# A nanobody against a bacterial DjlA-type domain

The target, from a bacterial protein containing a co-chaperone DjlA N-terminal domain: MLDRLRQFITDVVAPAGADQHVFAEDDYRLAAAALLIHVISLDGEPTAAEKRKLHALLTYRFDLDPARVDALIADAMRAEGEAVDLYRFTSVIMRSVNEEGRLRIIEMMWELVYADGHVSEFEDNVIWRAADLLGISARERVNLRQQVADGSLDSGTVN

The starting nanobody: EVQLVESGGGVVQPGGSLRLSCAASGSGIRIYDAAWYRQAPGKQRELVALIDRDGTTDSADSVKGRFTISRVNAKDTVYLQMNSLRPEDTALYYCYMRILRGGYVNDYWGQGTLVTVSS

The two are predicted to dock like this:
């Protein structure tokens, strides 16, 4: 009986290895999540709406169940907190994601910052720089930003 | 309050030229990016040319070498020089800008200016 209780406590309470990375550092999903966390953290603590939108975007775009999304966010928060610049994350994405996928990641960044209806100068500049590092053309950056801005309703069309 | 005022549209013969302008009104603004779009009857709106915050330009393949976008930041104005005009360039031309004001970046559209290329 005591051994079952200890096993249950161990199963409920994450073991000492639980803060080891669940997602590999070369996983593009980790890098994308870290960029998203970075952009919503620029103006202070993320709002509840931004956090919910982040979770929803990661769920749908990466086809992950809620527990996997929670693990992805935890790993990405740690990686973002340790990073000194965006290049750590954009280089992973450049190596493993095609142009269409890189466009989708930038689209997610725009959708996330539009969640509260306002885009700060800092958010705009970070997304612009991330798009540059991901090899997205100036035409594609302007067009994508404009499409997200015009289509505040396109959250239902984002996959 | 920011408004975009377009001008320079009109009727022109094939092979002719027009210069469109788009001025952003308002105090304390900085134009980040600007573009011209066009929409012909029965067609989707398409990007014609853009100029970004760094002065980098790009244009659609259908107008490359004929149309040139430029900006004068001191006037908060963007221009589209259209040369060697063709009947298929007939469209309503829209100015689009992303403008920093009061710490925020917003998107603005003009009302459109009509360009007609016909004999």
């Amino acid at each position: 009986m005591l051994d079952r209780l200890r096993q249950f406590i161990t199963d409920v309470v994450a073991p000492a290895g639980a803060d080891q990375h669940v997602f590999a550092e070369d996983d593009y999903r980790l890098a994308a999540a870290a960029l998203l966390i970075h952009v919503i953290s620029l103006d202070g603590e993320p709002t509840a709406a931004e956090k919910r939108k982040l979770h929803a975007l990661l769920t749908y775009r990466f086809d992950l169940d809620p527990a996997r999304v929670d693990a992805l966010i935890a790993d990405a928060m740690r990686a973002e907190g340790e990073a000194v610049d965006l290049y750590r994350f954009t280089s992973v994405i450049m190596r493993s994601v095609n142009e269409e996928g890189r466009l989708r990641i930038i689209e997610m960044m725009w959708e996330l910052v539009y969640a509260d209806g306002h885009v700060s100068e800092f958010e705009d500049n970070v997304i612009w720089r991330a798009a540059d590092l991901l090899g997205i053309s100036a035409r594609e950056r302007v067009n994508l930003r404009q499409q997200v801005a015009d289509g505040s309703l396109d959250s239902g069309t984002v996959n | 309050e920011v408004q975009l005022v377009e001008s320079g549209g009109g009727v022109v013969q094939p092979g002719g030229s027009l210069r469109l302008s788009c001025a952003a009104s308002g105090s304390g603004i900085r134009i980040y990016d600007a573009a011209w779009y066009r929409q012909a009857p029965g067609k989707q709106r398409e990007l014609v040319a853009l100029i970004d915050r760094d002065g980098t330009t790009d244009s659609a393949d259908s107008v490359k070498g004929r149309f040139t976008i430029s900006r004068v930041n001191a006037k908060d104005t963007v221009y589209l020089q259209m040369n060697s005009l063709r009947p298929e360039d007939t469209a309503l031309y829209y100015c689009y800008m992303r403008i920093l004001r009061g710490g925020y970046v917003n998107d603005y559209w003009g009302q459109g200016t009509l360009v007609t290329v016909s004999s």

The site combines the target's helical residues W110, Y114, E121, D124, W128, A138, R139, V142, R145, Q146 and A149 with a loop carrying H118, V119 and S120. Numbering is sequential along each chain, not an antibody scheme. Every residue named here from 110 upward is the target's; lower numbers are the binder's.

All structures and outcomes are model predictions, untested by experiment. Each round alters the running best, initially the starting nanobody.

## The CDRs around D124, W128 and R145

Do V105W and D107G compromise recognition of the target? Yes, predicted recognition is severely compromised. In CDR3, V105 lies against the target's D124 and makes a backbone hydrogen bond with V119, while D107 forms a salt bridge with R145. Tryptophan may crowd the loop, and glycine removes the charge, but the variant has no reliable pose to inspect.

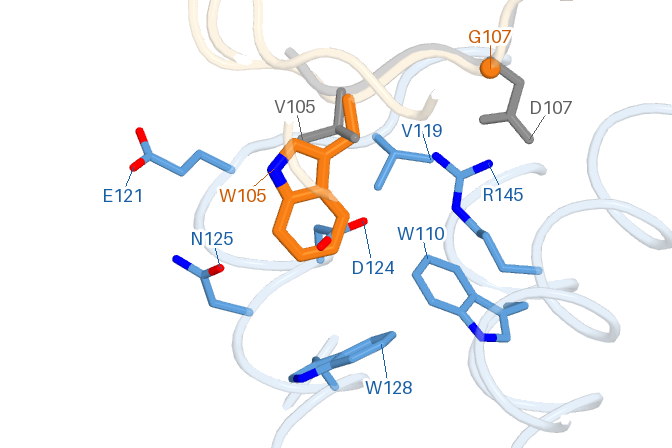
V105W and D107G laid onto the earlier pose near V119, D124 and R145, with old side chains gray, new ones orange and target residues blue. Each close-up shows one of several predicted models, with close polar atoms joined by dashes; only those that persist from model to model count as bonds in the text.

Do R53K and L100Y weaken binding? Yes, predicted binding is far weaker, with no dependable pose. R53 in CDR2 pairs with the target's D124, hydrogen-bonds to N125 and rests on W128. Lysine keeps the charge but lacks arginine's flat, multi-donor tip. Tyrosine also adds bulk where CDR3's L100 meets E121, so either change could be responsible.

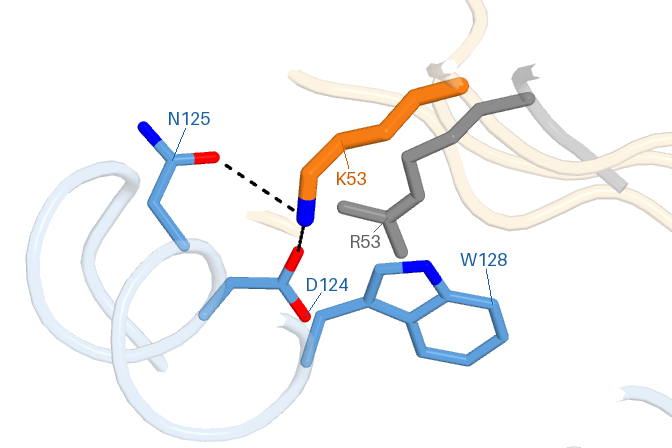
R53K near the target's D124, N125 and W128.

Would D52Y and G103S make the binder better? Probably not; it looks much worse, and the model cannot place it with confidence. D52 in CDR2 touches the target's W128, and G103 in CDR3 bonds backbone to backbone with E121. Serine might disfavor the backbone shape that glycine allows, or tyrosine might fit poorly.

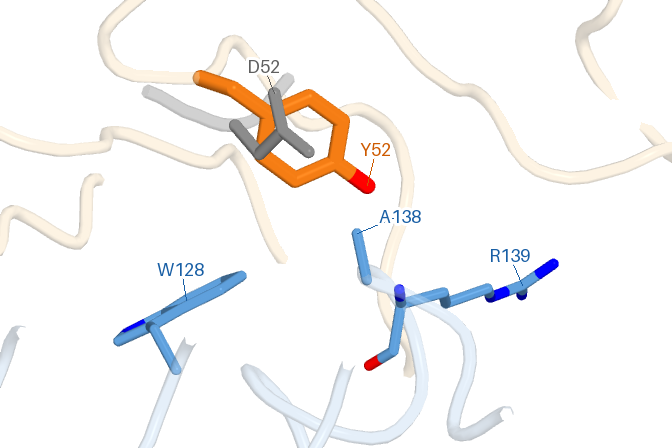
D52Y near the target's W128, A138 and R139.

If we introduced D52S and R98N, should we expect the binder to improve? Yes, improvement is expected, and this becomes the running best. S52 still touches the target's W128. In CDR3, R98 contacted W110 and paired with D124, but sat close to the positive R145. Neutral asparagine keeps only the R145 contact, so relief of repulsion may outweigh the lost salt bridge. The binder's D107 also gains a hydrogen bond to Y114.

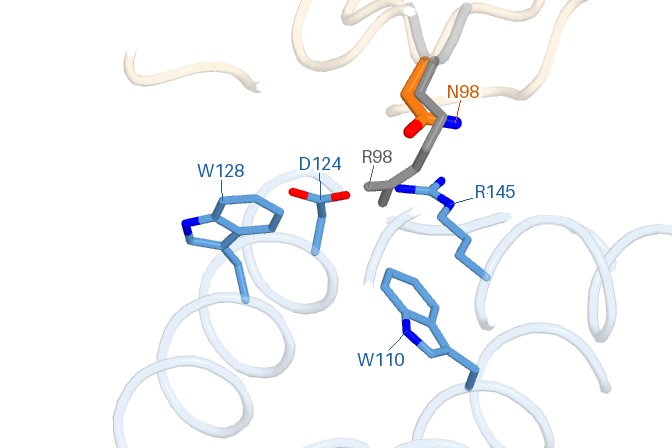
R98N among the target's W110, D124, W128 and R145.

## From R139 across to R145

Do L50Q and R53G compromise recognition? Yes, the prediction is a large decline, without a trustworthy pose. Glutamine puts a polar group where CDR2's L50 covers the target's A138 and R139. Glycine strips away R53's contacts with D124 and W128. Both losses could matter.

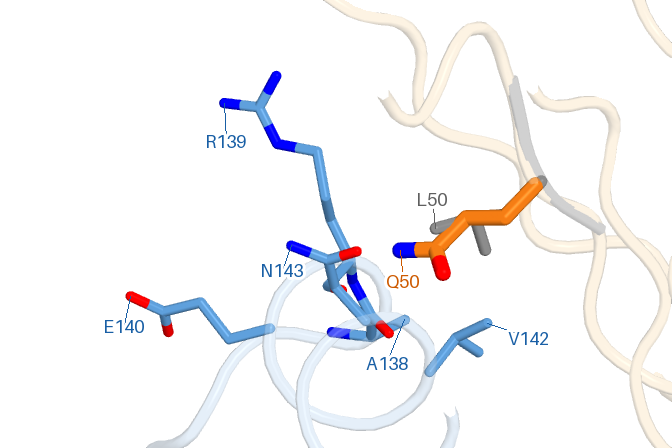
L50Q laid onto the earlier pose near the target's A138, R139 and V142.

Do D33M and S52F weaken binding? No, predicted binding looks unaffected, and the running best stands. In CDR1, M33 keeps aspartate's contact with the target's V142 but leaves W128. F52 spreads over W128, A138 and V142, a surface suited to a nonpolar ring. Meanwhile the binder's R53 loses D124 and W128, so gains and losses may cancel.

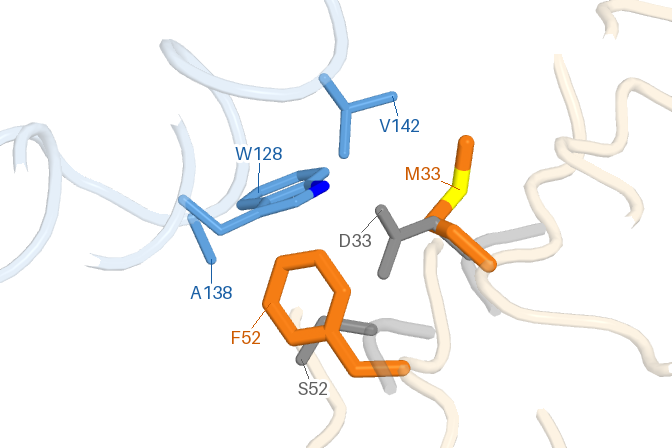
S52F and D33M beside the target's W128, A138 and V142.

Would D58Q and N98G make the binder better? Probably not; it looks far worse, and no convincing pose emerges. Glutamine cannot reproduce the salt bridge from CDR2's D58 to the target's R139. Glycine removes the side chain that N98 sets against R145 and may loosen CDR3.

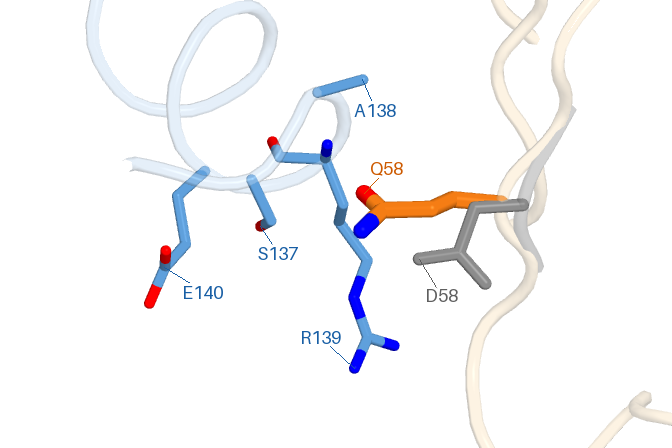
D58Q laid onto the earlier pose near the target's A138, R139 and E140.

If we introduced D33R and N98Q, should we expect improvement? No, expect no meaningful change, so neither is kept. R33 gains a salt bridge with the target's D124 and still touches W128, but leaves V142 and brings positive charge near R145. The binder's R53 loses D124 and W128, suggesting that one arginine simply stands in for another. Q98 contacts R145 as asparagine did.

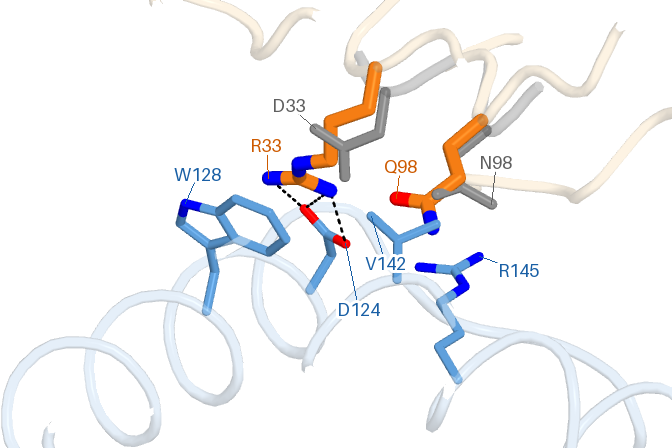
D33R and N98Q near the target's D124, W128, V142 and R145.

Do L50W and D107Q compromise recognition? Yes, modelled recognition falls sharply. W50 touches the target's A138 and R139 as leucine did, but the binder's D58 loses its salt bridge with R139. Q107 retains only the A149 contact, giving up the Y114 hydrogen bond and the R145 salt bridge. Losing ion pairs to both target arginines plausibly explains the drop.

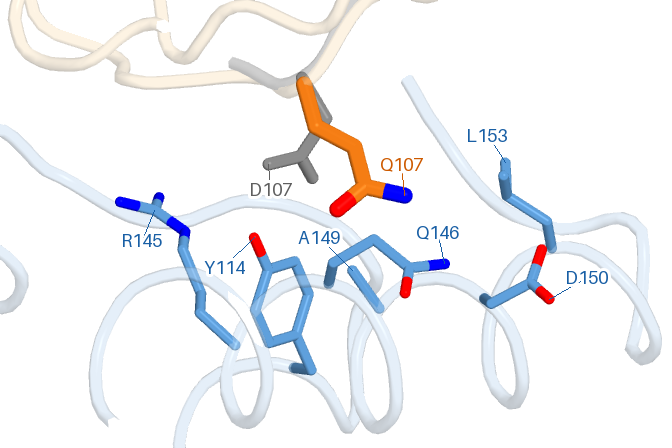
D107Q near the target's Y114, R145 and A149.

Do S52D and N98Y weaken binding? No, they are predicted to strengthen it, giving a new running best. The restored D52 touches the target's A138 as well as W128. Where asparagine met only R145, Y98 lies against both R145 and D124 and hydrogen-bonds to D124. Tyrosine seems to suit this spot by reaching both charges while carrying none. The binder's Y96 also gains a hydrogen bond to R145, and framework Y37 one to Q146.

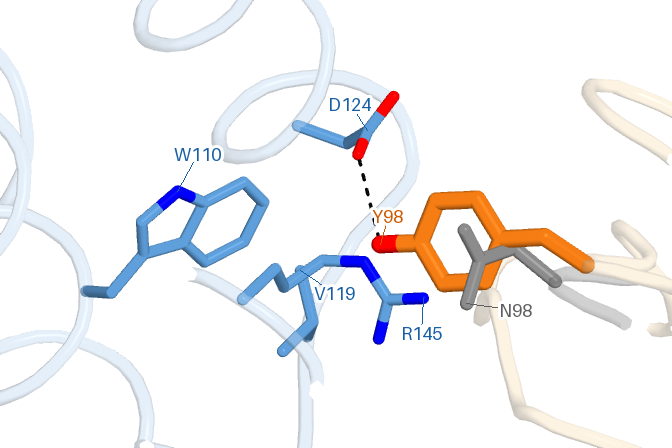
N98Y among the target's W110, V119, D124 and R145.

## The H118 loop and the helical face

Would R53H and Y104R make the binder better? Probably not; it looks worse. The shorter, mostly neutral H53 stays on the target's W128 but loses the D124 salt bridge. In CDR3, R104 adds a hydrogen bond to H118 but gives up tyrosine's contact with S120. The binder's D33 gains salt bridges to R141 and R145, apparently not enough to compensate as it and D52 leave W128.

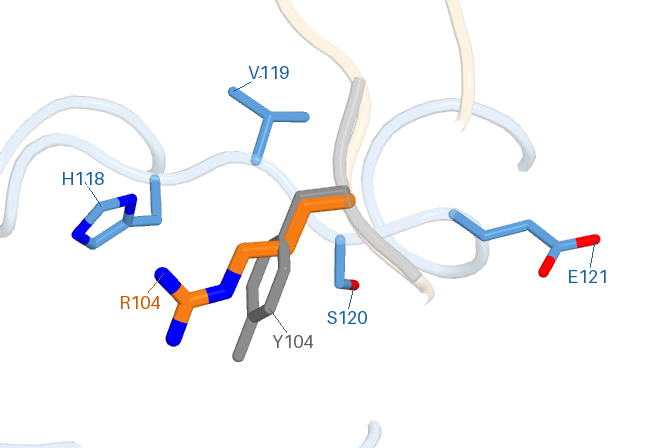
Y104R beside the target's H118, V119, S120 and E121.

If we introduced R53W and D107W, should we expect improvement? No, expect a steep decline, with no credible pose. Bulky, uncharged rings replace the binder's salt-bridge partners for the target's D124 and R145. Lost charge pairing and crowding are both possible causes.

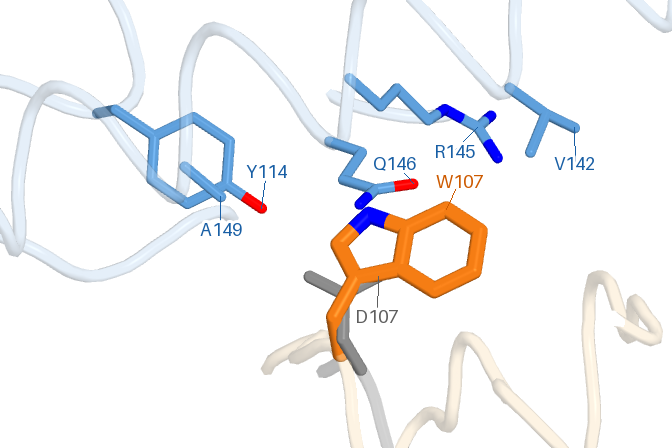
D107W near the target's Y114, R145 and A149.

Do D52N and Y98F compromise recognition? Yes, predicted recognition declines. N52 keeps the target's W128 but loses A138. F98, lacking the hydroxyl, stays against R145 but no longer touches or hydrogen-bonds to D124. The Y96–R145 and Y37–Q146 hydrogen bonds also disappear. The hydroxyl may matter, though it is not tested alone.

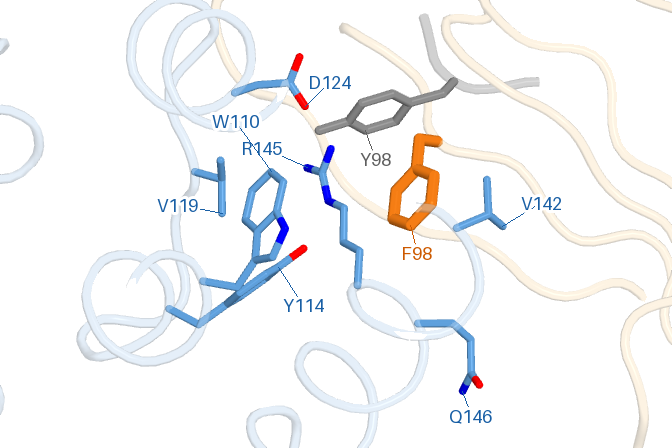
Y98F near the target's W110, D124, R145 and Q146.

Do Y98D and D107N weaken binding? Yes, the computed loss is large. D98 forms a salt bridge with the target's R145, but abandons D124, whose charge it shares. N107 loses its own R145 salt bridge and only grazes Y114 and A149. Moving the negative charge to position 98 seems a poor exchange for the tyrosine and aspartate together.

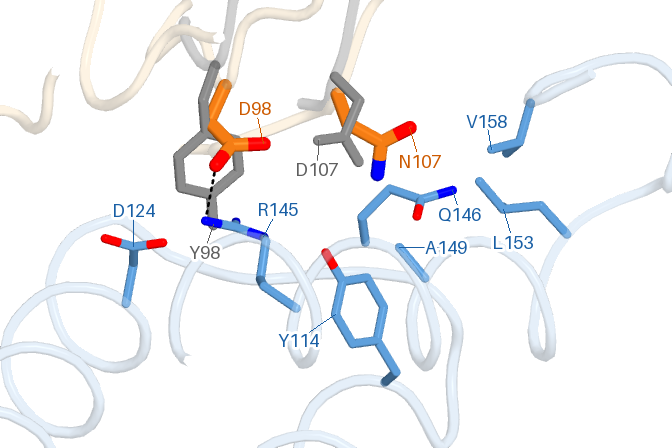
Y98D and D107N near the target's Y114, D124, R145 and A149.

Would Y98F and D107E make the binder better? Probably not; it looks worse. F98 again loses the target's D124, and the same Y96 and Y37 hydrogen bonds go. E107 keeps the negative charge, yet touches A149 instead of pairing with R145, suggesting that side-chain length matters too.

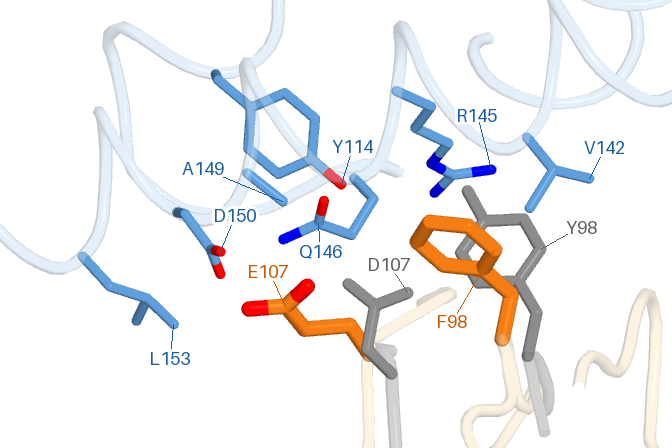
Y98F and D107E near the target's Y114, R145, Q146 and A149.

## The whole interface

The best design overall comes from round 10: EVQLVESGGGVVQPGGSLRLSCAASGSGIRIYDAAWYRQAPGKQRELVALIDRDGTTDSADSVKGRFTISRVNAKDTVYLQMNSLRPEDTALYYCYMYILRGGYVNDYWGQGTLVTVSS

Because position 52 has returned to aspartate, it differs from the start only by R98Y. That substitution alone therefore accounts for a large predicted improvement, and the interface is modelled with confidence.

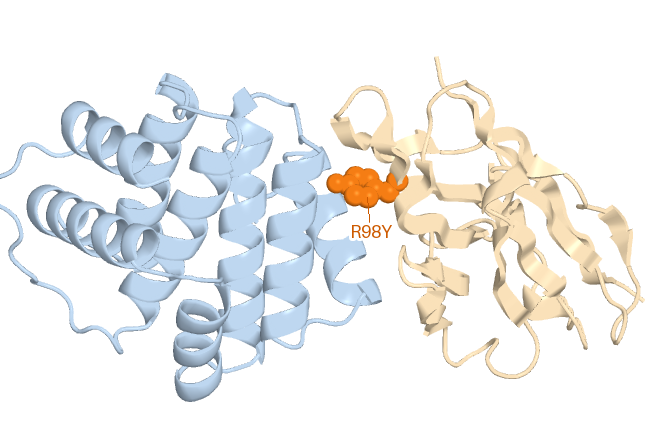
The whole final complex, target pale blue and binder pale orange, with the side chain that differs from the start as orange spheres.

The predictions favor tyrosine at binder position 98, lying against the target's D124 and R145 and hydrogen-bonding to D124. Around it, they favor aspartates at 58 and 107 to pair with R139 and R145, and arginine at 53 to meet D124 and W128, although other contacts seem able to offset that arginine's. They also favor retaining leucine at 50 against V142, and G103, Y104 and V105 along the target's H118–E121 stretch. These supporting preferences are less certain, since they rest on paired substitutions.

Positions 33 and 52 look more tolerant, though the larger side chains tried there bring no predicted gain. The main things to avoid appear to be a charge of either sign at 98, loss of its hydroxyl, and neutralizing or lengthening the aspartates that face the target's arginines.